Swapping side chains on an antibody against a glutaredoxin domain-containing protein

Our target is a glutaredoxin domain-containing protein: MAKVIMYTTVTCPFCKMQKDYLNSKNIQFSEILVDENPDEAQKMIEISGQMGVPFTIITKDNGLQENILGFDKARIDAALGLANSE

Our starting binder is an antibody Fv: VH: QVQLVQSGAEVKKPGSSVKVSCKASGYTFKNSWIEWVRQAPGQGLEWMGIIYPAVGNTDYNQRFKGRVTITADESTSTAYMELSSLRSEDTAVYYCARAKVIGPPDDDLWGQGTLVTVSS VL: DIVMTQTPLSLSVTPGQPASISCRSSQSLLDDNGNLLLHWYLQKPGQSPQLLIYEASNRASGVPDRFSGSGSGTDFTLKISRVEAEDVGVYYCMQLLETPYTFGQGTKLEIK

The predicted pose of the binder on its target:
Amino acid sequence: MAKVIMYTTVTCPFCKMQKDYLNSKNIQFSEILVDENPDEAQKMIEISGQMGVPFTIITKDNGLQENILGFDKARIDAALGLANSE
Amino acid sequence: QVQLVQSGAEVKKPGSSVKVSCKASGYTFKNSWIEWVRQAPGQGLEWMGIIYPAVGNTDYNQRFKGRVTITADESTSTAYMELSSLRSEDTAVYYCARAKVIGPPDDDLWGQGTLVTVSS
Amino acid sequence: DIVMTQTPLSLSVTPGQPASISCRSSQSLLDDNGNLLLHWYLQKPGQSPQLLIYEASNRASGVPDRFSGSGSGTDFTLKISRVEAEDVGVYYCMQLLETPYTFGQGTKLEIK
């Protein structure tokens, strides 16, 4: 089962959109709020190279990681095996 | 200096389209969201939609579904709002506003507003 | 969509007196982390809106401490402890719990 970690902020509309999408697919995820946590914000920037949310780390069953900036539905679907379309 | 500068006022006929620009300066354009809000004369504020320029994510008020398109050009640090199939009730001042992606939402940056008048 | 209802729609206040504006949402604005996703804006005559209060109770940068916000769930209040001439304009509440983001109808504050 893939592990999903999402860095977010309180007022982030695309974070809300992504959480709603994942919930609609019954996908479990962990949320890390970075608004008033500079240590977590710094960790996110070191991993992503950017100052952007949502930032999503998906660790697949085989241990491979996907790092996704923004609500990129196509990449999320692919990483979680939700999109088997051609 | 940090600012959003919008394009000038426009007069349009019903059925046409308008494209309002919002040029950012003084900050890293892709690190902020840009929202669009309109205000009909003597009326309240109405949220139209939002864009995340770094990745192109958008979300629209469904009231405008099919008529509003929000885009961004990172090379010119400019966001655009296009409203099609204009009606007289679309006469309004259109504002762009920056929302910070990271950090508390304790500051505020709005464009000066663009009056769009729709009349025959 | 979340409906935001402001009362009163118009308010006339003697300088130096307090003012209070109410905002009610059609559903709770409390997010899963305990934050109240409600902002207050002031639009002074001829100007763009400006943020006064974020997340129900936090003053934005540069906003005088005579402005305060409070609330819980669906009921929110903006208070001005002593109204000054520069406070004239239209006050809006705005929910940011879910898109489309929505505003109250506005409350026009005037000096009498």
């Amino acid at each position: 089962m893939a592990k999903v970690i999402m860095y977010t902020t309180v007022t982030c509309p695309f974070c809300k959109m992504q959480k709603d999408y994942l919930n609609s697919k019954n996908i479990q995820f962990s949320e890390i709020l970075v608004d008033e946590n500079p240590d977590e914000a710094q960790k996110m920037i070191e991993i992503s190279g950017q100052m952007g949310v949502p930032f999503t780390i998906i660790t697949k069953d085989n241990g491979l990681q996907e790092n996704i900036l923004g609500f990129d539905k196509a990449r999320i679907d692919a990483a979680l095996g939700l999109a088997n379309s051609e | 200096q940090v600012q959003l500068v919008q394009s000038g006022a426009e007069v349009k006929k019903p059925g046409s389209s308008v494209k309002v620009s919002c040029k950012a300066s003084g900050y890293t354009f892709k690190n902020s969201w840009i929202e669009w809000v309109r205000q009909a004369p003597g009326q309240g504020l109405e949220w139209m939609g939002i864009i995340y320029p770094a990745v192109g994510n958008t979300d629209y008020n469904q009231r405008f579904k099919g008529r509003v398109t929000i885009t961004a050009d990172e090379s010119t640090s400019t966001a655009y709002m296009e409203l099609s199939s204009l009606r007289s009730e679309d006469t309004a001042v259109y504002y762009c506003a920056r929302a910070k992606v990271i950090g508390p939402p304790d500051d505020d940056l709005w464009g000066q507003g663009t009056l769009v008048t729709v009349s025959s | 969509d979340i409906v935001m209802t402001q009362t009163p729609l118009s308010l006339s206040v003697t300088p130096g007196q307090p003012a209070s504006i109410s905002c009610r949402s059609s559903q709770s604005l409390l997010d899963d982390n305990g934050n109240l996703l409600l902002h207050w804006y002031l639009q002074k005559p001829g100007q763009s809106p400006q943020l006064l209060i974020y997340e129900a109770s936090n003053r934005a940068s540069g906003v005088p401490d005579r402005f305060s916000g409070s609330g819980s769930g669906t009921d929110f209040t903006l208070k001005i402890s002593r109204v000054e001439a520069e406070d004239v304009g239209v006050y809006y509440c705005m929910q940011l719990l879910e898109t489309p983001y929505t505003f109250g109808q506005g409350t026009k504050l005037e000096i009498k």

HC and LC mark the antibody's heavy and light chains, each numbered sequentially rather than by an antibody scheme. Every structure and outcome here is computed, and none has been checked by experiment.

Let's look at the site. HC W33 rests on a largely nonpolar patch formed by target C12, P13, F14 and V53. CDR-H2 shares P13 and F14 and extends to target M17, L69, G70 and F71. CDR-H3 meets target M44 and M51, while CDR-L1 lies against target V10 and L33, near several acidic residues. Each trial makes swaps in the current lead, the best design so far, which is initially our starting Fv.

Trial 1. We begin with HC N57->V / HC D59->A. N57 touches target F14 and F71 and hydrogen-bonds to the F71 backbone, while D59 touches target M17. The predicted effect on binding, judged against the current lead, is a large reduction. No reliable pose emerges. Valine's side chain cannot make that hydrogen bond, which may matter, but we cannot separate the swaps.

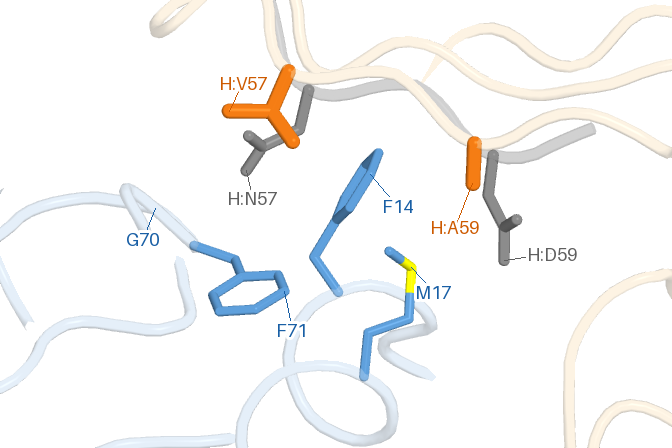
HC N57->V / HC D59->A beside target F14, M17, G70 and F71, with old side chains gray, new ones orange and target residues blue. The close-ups each come from a single predicted structure, whose polar contacts are dashed; the text follows the consensus of the predictions, so the two can differ.

Trial 2. Take LC E98->D / LC Y101->F, in CDR-L3. E98 just brushes target K16, and Y101 grazes target T11 and P13. With these swaps, the modelled interaction is essentially undisturbed. D98 forms a salt bridge with K16, F101 rests on P13, and HC Y52 gains a hydrogen bond to the target V53 backbone. Perhaps the polar gains only repay the cost of shedding water.

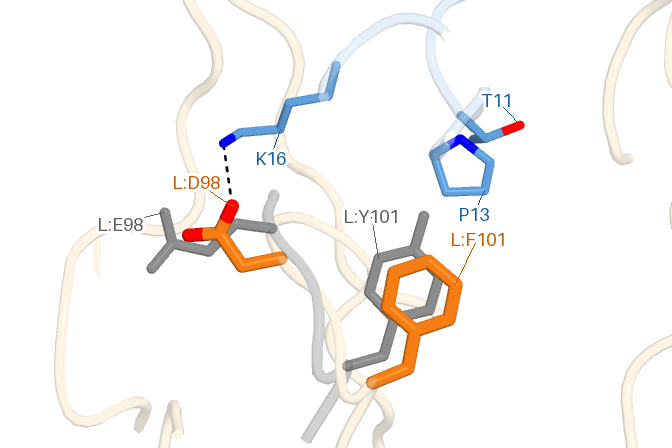
LC E98->D / LC Y101->F with target T11, P13 and K16.

Trial 3. Now consider HC I50->Y / LC N33->W. I50 sits against target P13 and F14, and N33 against target L33. The computed outcome is a strongly destabilized complex. The antibody cannot be placed with confidence. Both replacements are bulky aromatics, so crowding at either position is plausible.

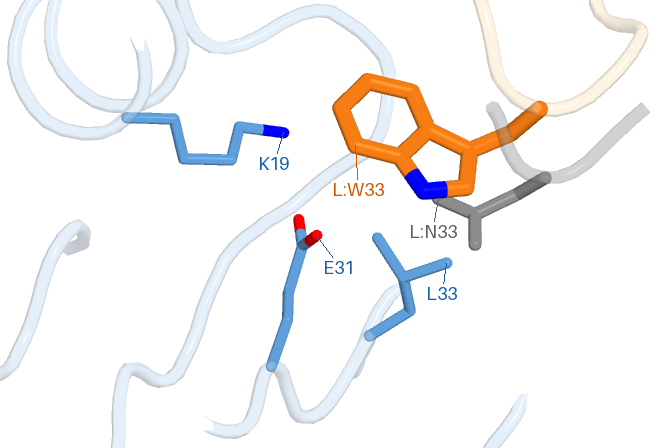
LC N33->W with target K19, E31 and L33.

Trial 4. HC Y52->M replaces a CDR-H2 ring that leans on target F14. Its expected effect on binding is about neutral. Methionine keeps F14 and adds target G52, L69 and G70, while HC V55 loses G70. The flexible chain seems to redistribute the packing, suggesting that this position does not need a ring.

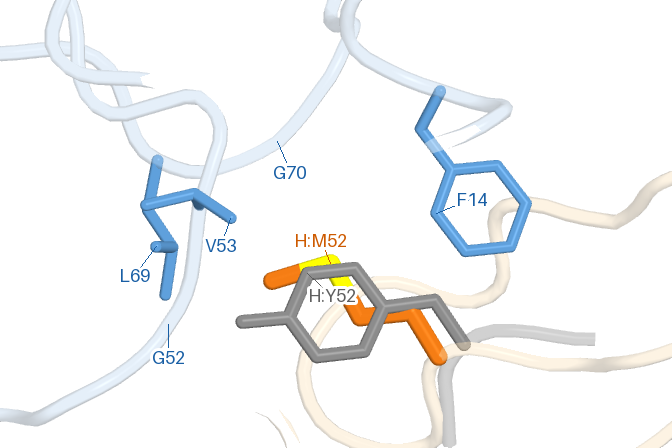
HC Y52->M with target F14, G52, V53, L69 and G70.

Trial 5. In HC Y52->R / HC N57->D, both old residues touch target F14, and N57 also holds the target F71 backbone. Due to this pair, the predicted interaction is severely undermined. R52 reaches target L69 and bonds to the target V53 backbone, while D57 keeps F14 but loses F71. Despite gains elsewhere, HC W33 loses target P13 and HC V55 loses target G70. The two new charges may unsettle the central packing.

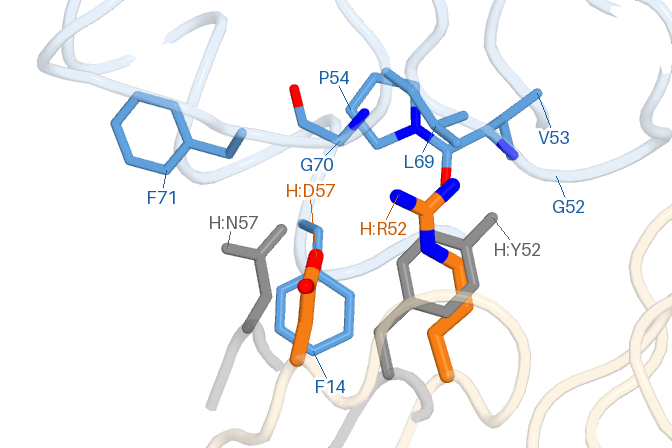
HC Y52->R / HC N57->D with target F14, V53, L69, G70 and F71.

Trial 6. HC N57->Y changes only the asparagine that lies against target F14 and bonds to the target F71 backbone. The modelled outcome is a much less stable complex. There is no trustworthy pose to inspect, but tyrosine is probably too long to reproduce that close backbone bond.

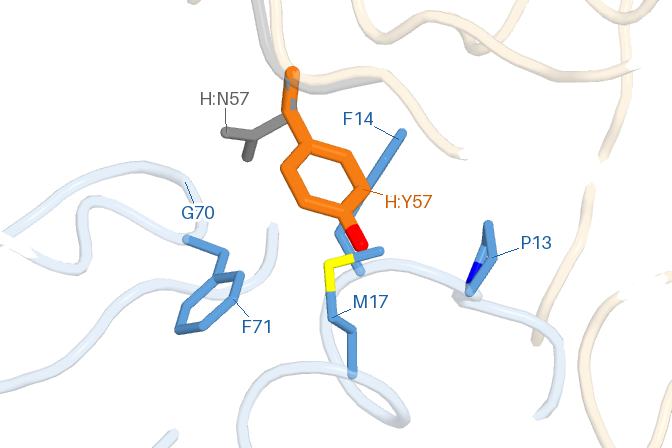
HC N57->Y, laid onto the earlier design's pose, with target P13, F14, M17, G70 and F71.

Trial 7. Next comes HC V55->P / LC L37->K. V55 covers target L69 and G70, and L37 touches target V10. The effect on predicted binding is a reduction. P55 keeps only G70, while K37 hydrogen-bonds to the V10 backbone. HC W33 and HC Y52 gain contacts, and a repulsion between LC E55 and target D35 disappears. Lost nonpolar packing at either swapped position may outweigh these gains.

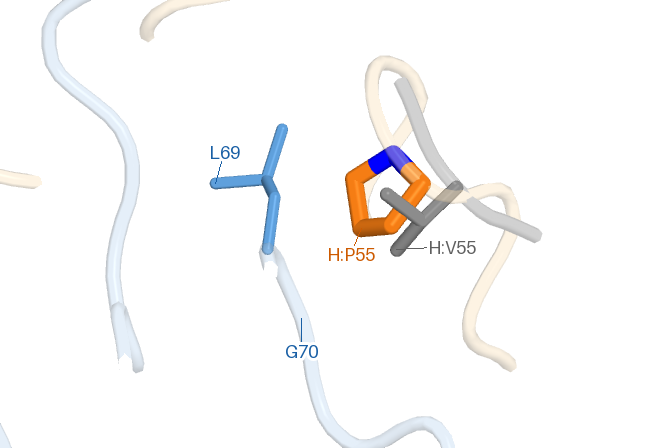
HC V55->P with target L69 and G70.

Trial 8. HC I50->F puts a ring where isoleucine meets target P13 and F14. Due to this swap, the computed interaction is greatly weakened. Phenylalanine touches the same residues, and HC Y52 gains a bond to the target V53 backbone, so the contacts do not explain the loss. Shape may matter here as well as hydrophobicity.

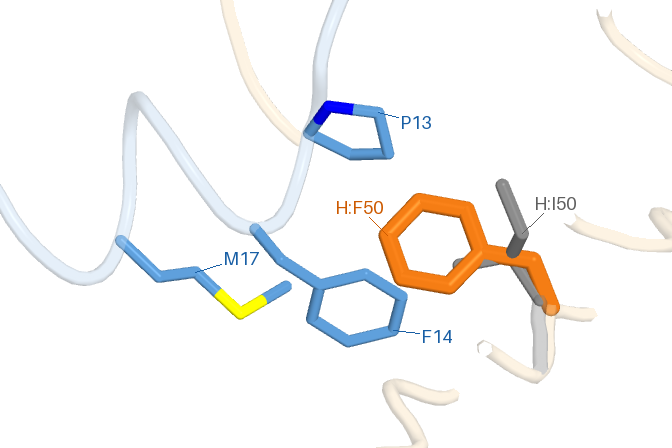
HC I50->F with target P13, F14 and M17.

Trial 9. HC Y52->L / HC N57->F alters two neighbors of target F14, including the hydrogen-bond partner of target F71. The pair is predicted to destabilize the complex severely. No dependable pose results. Neither swap is isolated, although a ring at HC 57 recalls the tyrosine in trial 6.

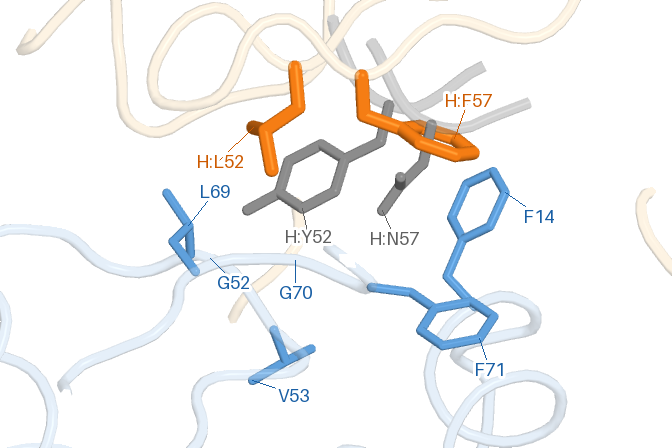
HC Y52->L / HC N57->F with target F14, V53, L69, G70 and F71.

Trial 10. HC I50->D / LC L37->Q makes two nonpolar residues polar, the first facing target P13 and F14, the second target V10. The expected effect on binding is a steep reduction. The pose is uncertain. Burying aspartate against proline and phenylalanine would likely be costly, though glutamine may contribute.

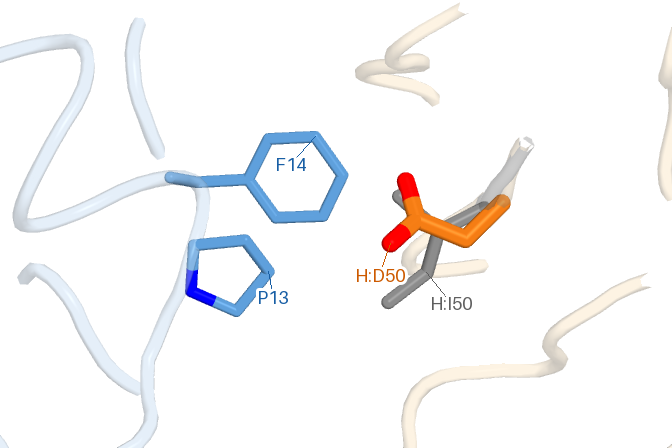
HC I50->D, laid onto the earlier design's pose, with target P13 and F14.

Trial 11. Consider LC N33->G / LC Y101->K. N33 touches target L33, while Y101 skims target T11 and P13. After these swaps, the predicted interaction is about as strong as before. Neither new residue keeps a steady contact. HC W33 loses target V53, and the repulsion between LC E55 and target D35 goes away. Both old side chains appear dispensable, although losses and gains may cancel.

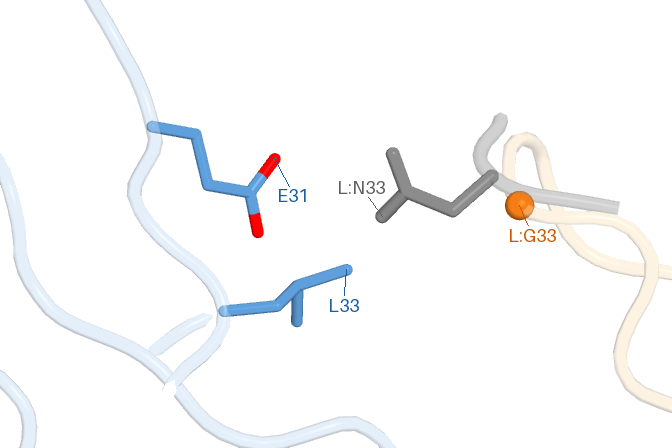
LC N33->G with target E31 and L33.

Trial 12. We turn to HC T58->I / LC N35->H. T58 lightly touches target F14 and M17, and N35 rests on target V10. The computed outcome is a more stable complex, and this becomes the current lead. H35 keeps V10 and hydrogen-bonds to target E36, while I58 only grazes F14. Hydrogen bonds also appear from HC Y52 to the target V53 backbone and from LC N33 to target E31. Better pairing with the acidic edge is a plausible reason, though neither swap is tested alone.

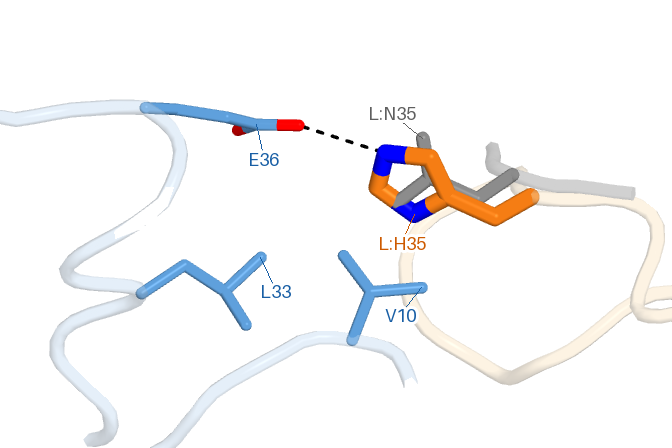
LC N35->H with target V10, L33 and E36.

Trial 13. In HC D59->L / HC G103->H, the aspartate touches target M17 and the CDR-H3 glycine scarcely reaches target D35. Judged against the current lead, the modelled effect on binding is roughly neutral. L59 spreads over target P13, F14 and M17, H103 meets D35, and LC L37 picks up target V10. The added contacts do not explain the lack of benefit.

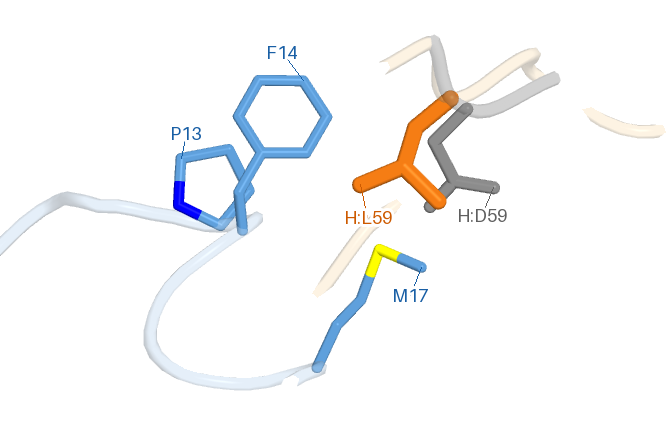
HC D59->L with target P13, F14 and M17.

Trial 14. Now take HC Y52->D / HC I102->M. In the current lead, Y52 touches target F14 and bonds to the target V53 backbone, while I102, in CDR-H3, touches target M51. Due to these swaps, the predicted interaction is reinforced, and both carry forward. D52 keeps F14 without the bond, and HC V55 loses target G70. M102 keeps M51 and adds target V34. Flexible methionine may fit this nonpolar patch better, but we cannot divide the credit.

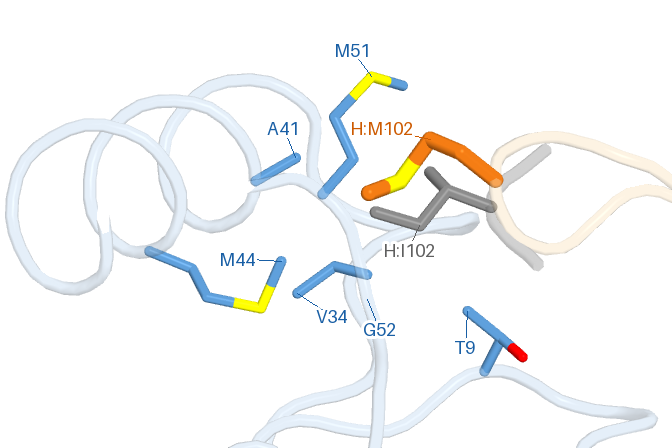
HC I102->M with target V34, A41, M44 and M51.

Trial 15. HC M102->P / HC P105->S moves a proline within CDR-H3. M102 lies against target V34 and M51, and P105 brushes target T11. The expected outcome is a destabilized complex. P102 touches target T9 and V34 but loses M51, and S105 has no lasting contact. HC V55 regains target G70, and LC E55 meets target V10. Shorter reach at HC 102 or an altered loop shape could account for the decline.

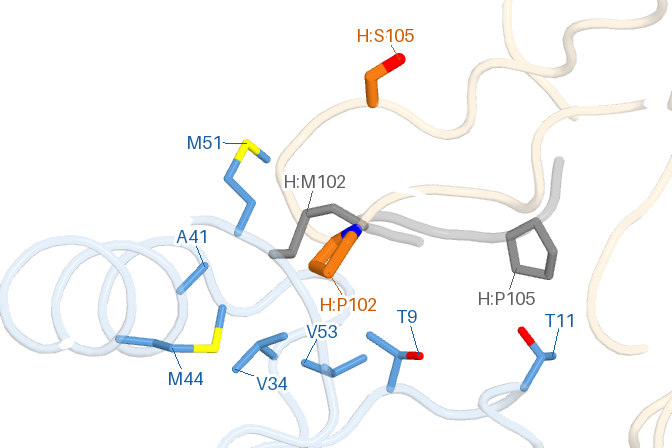
HC M102->P / HC P105->S with target T9, T11, V34, M44 and M51.

Trial 16. HC N31->D / HC P105->S changes a CDR-H1 residue that grazes target M51 and the proline that grazes target T11. The computed effect on binding is about neutral. Both contacts stay faint, and HC V55 regains target G70. Since serine is tolerated here, proline at HC 102 looks the likelier cause in trial 15.

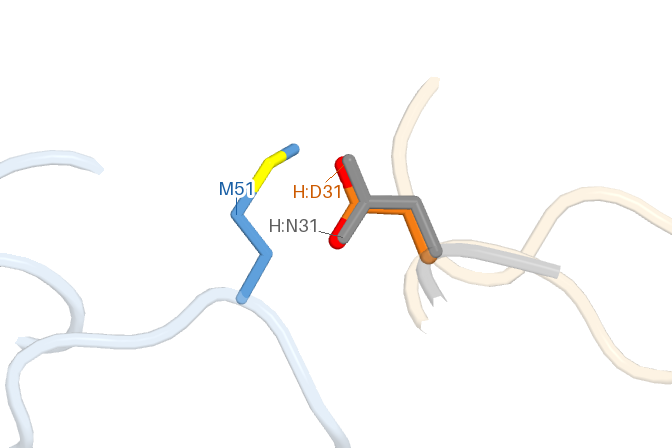
HC N31->D with target M51.

Trial 17. HC N57->D now comes alone, at the residue touching target F14 and bonding to the target F71 backbone. With this swap, the modelled interaction is largely undisturbed, and the current lead keeps asparagine. D57 retains F14 and the bond, and touches target G70. Its similar size and polarity probably suffice. That casts suspicion on the arginine, or the combination, in trial 5, though the surrounding design has since changed.

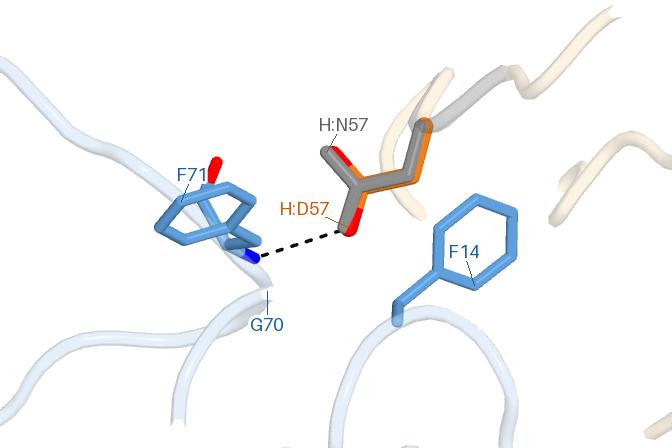
HC N57->D with target F14, G70 and F71.

Trial 18. HC A54->L lengthens a CDR-H2 residue that has no steady contact with the target. The swap is predicted to stabilize the complex, and it joins the current lead. Leucine reaches target Q50 and L69. Packing is also gained between HC N31 and target M51, HC V55 and target G70, and HC M102 and target M44. Leucine probably fills space that alanine leaves empty, helping nearby loops settle.

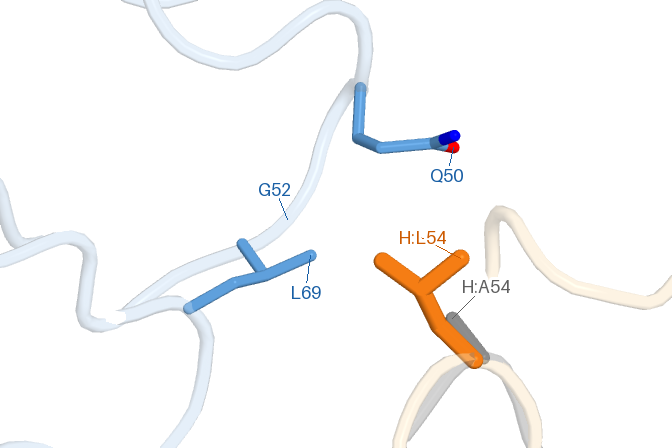
HC A54->L with target Q50, G52 and L69.

The best design overall carries HC Y52->D / HC A54->L / HC T58->I / HC I102->M / LC N35->H. Its interface is confidently modelled, and its predicted binding is far better than that of the starting Fv.

Here is its sequence: VH: QVQLVQSGAEVKKPGSSVKVSCKASGYTFKNSWIEWVRQAPGQGLEWMGIIDPLVGNIDYNQRFKGRVTITADESTSTAYMELSSLRSEDTAVYYCARAKVMGPPDDDLWGQGTLVTVSS VL: DIVMTQTPLSLSVTPGQPASISCRSSQSLLDDNGHLLLHWYLQKPGQSPQLLIYEASNRASGVPDRFSGSGSGTDFTLKISRVEAEDVGVYYCMQLLETPYTFGQGTKLEIK

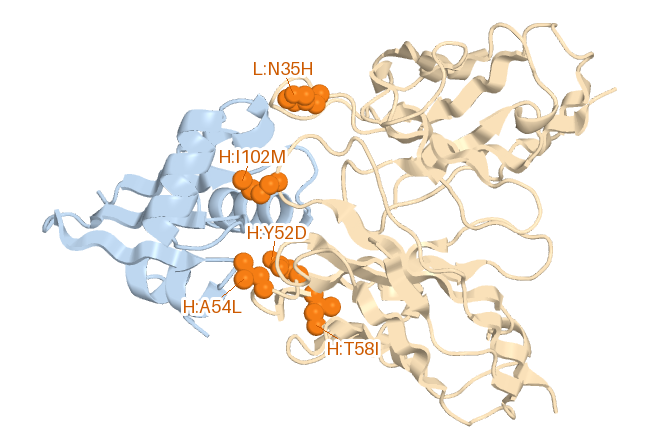
The whole final complex, with the target pale blue, the binder pale orange and side chains that differ from the start as orange spheres.

So what does this target want? The predictions favor closely fitted nonpolar cover over target P13 and F14, supplied by HC W33, which is never varied, and HC I50. At HC 57 they favor a short polar side chain, asparagine or aspartate, that bonds to the target F71 backbone.

Around that center, they favor leucine at HC 54, beside HC V55 on target L69, the only gain traced to a single swap. Paired swaps support methionine at HC 102, which finally lies against target V34, M44, I45 and M51, and histidine at LC 35, bonding to target E36. HC 52 can do without its ring, and the CDR-L3 positions tested appear tolerant.

The predictions argue against aromatic rings at HC 50 or HC 57. Less certainly, because these swaps come in pairs, they disfavor aspartate at HC 50, arginine at HC 52, valine at HC 57 and proline at HC 55 or HC 102. They favor preserving the central fit while extending outward, and even then an added contact does not always improve predicted binding.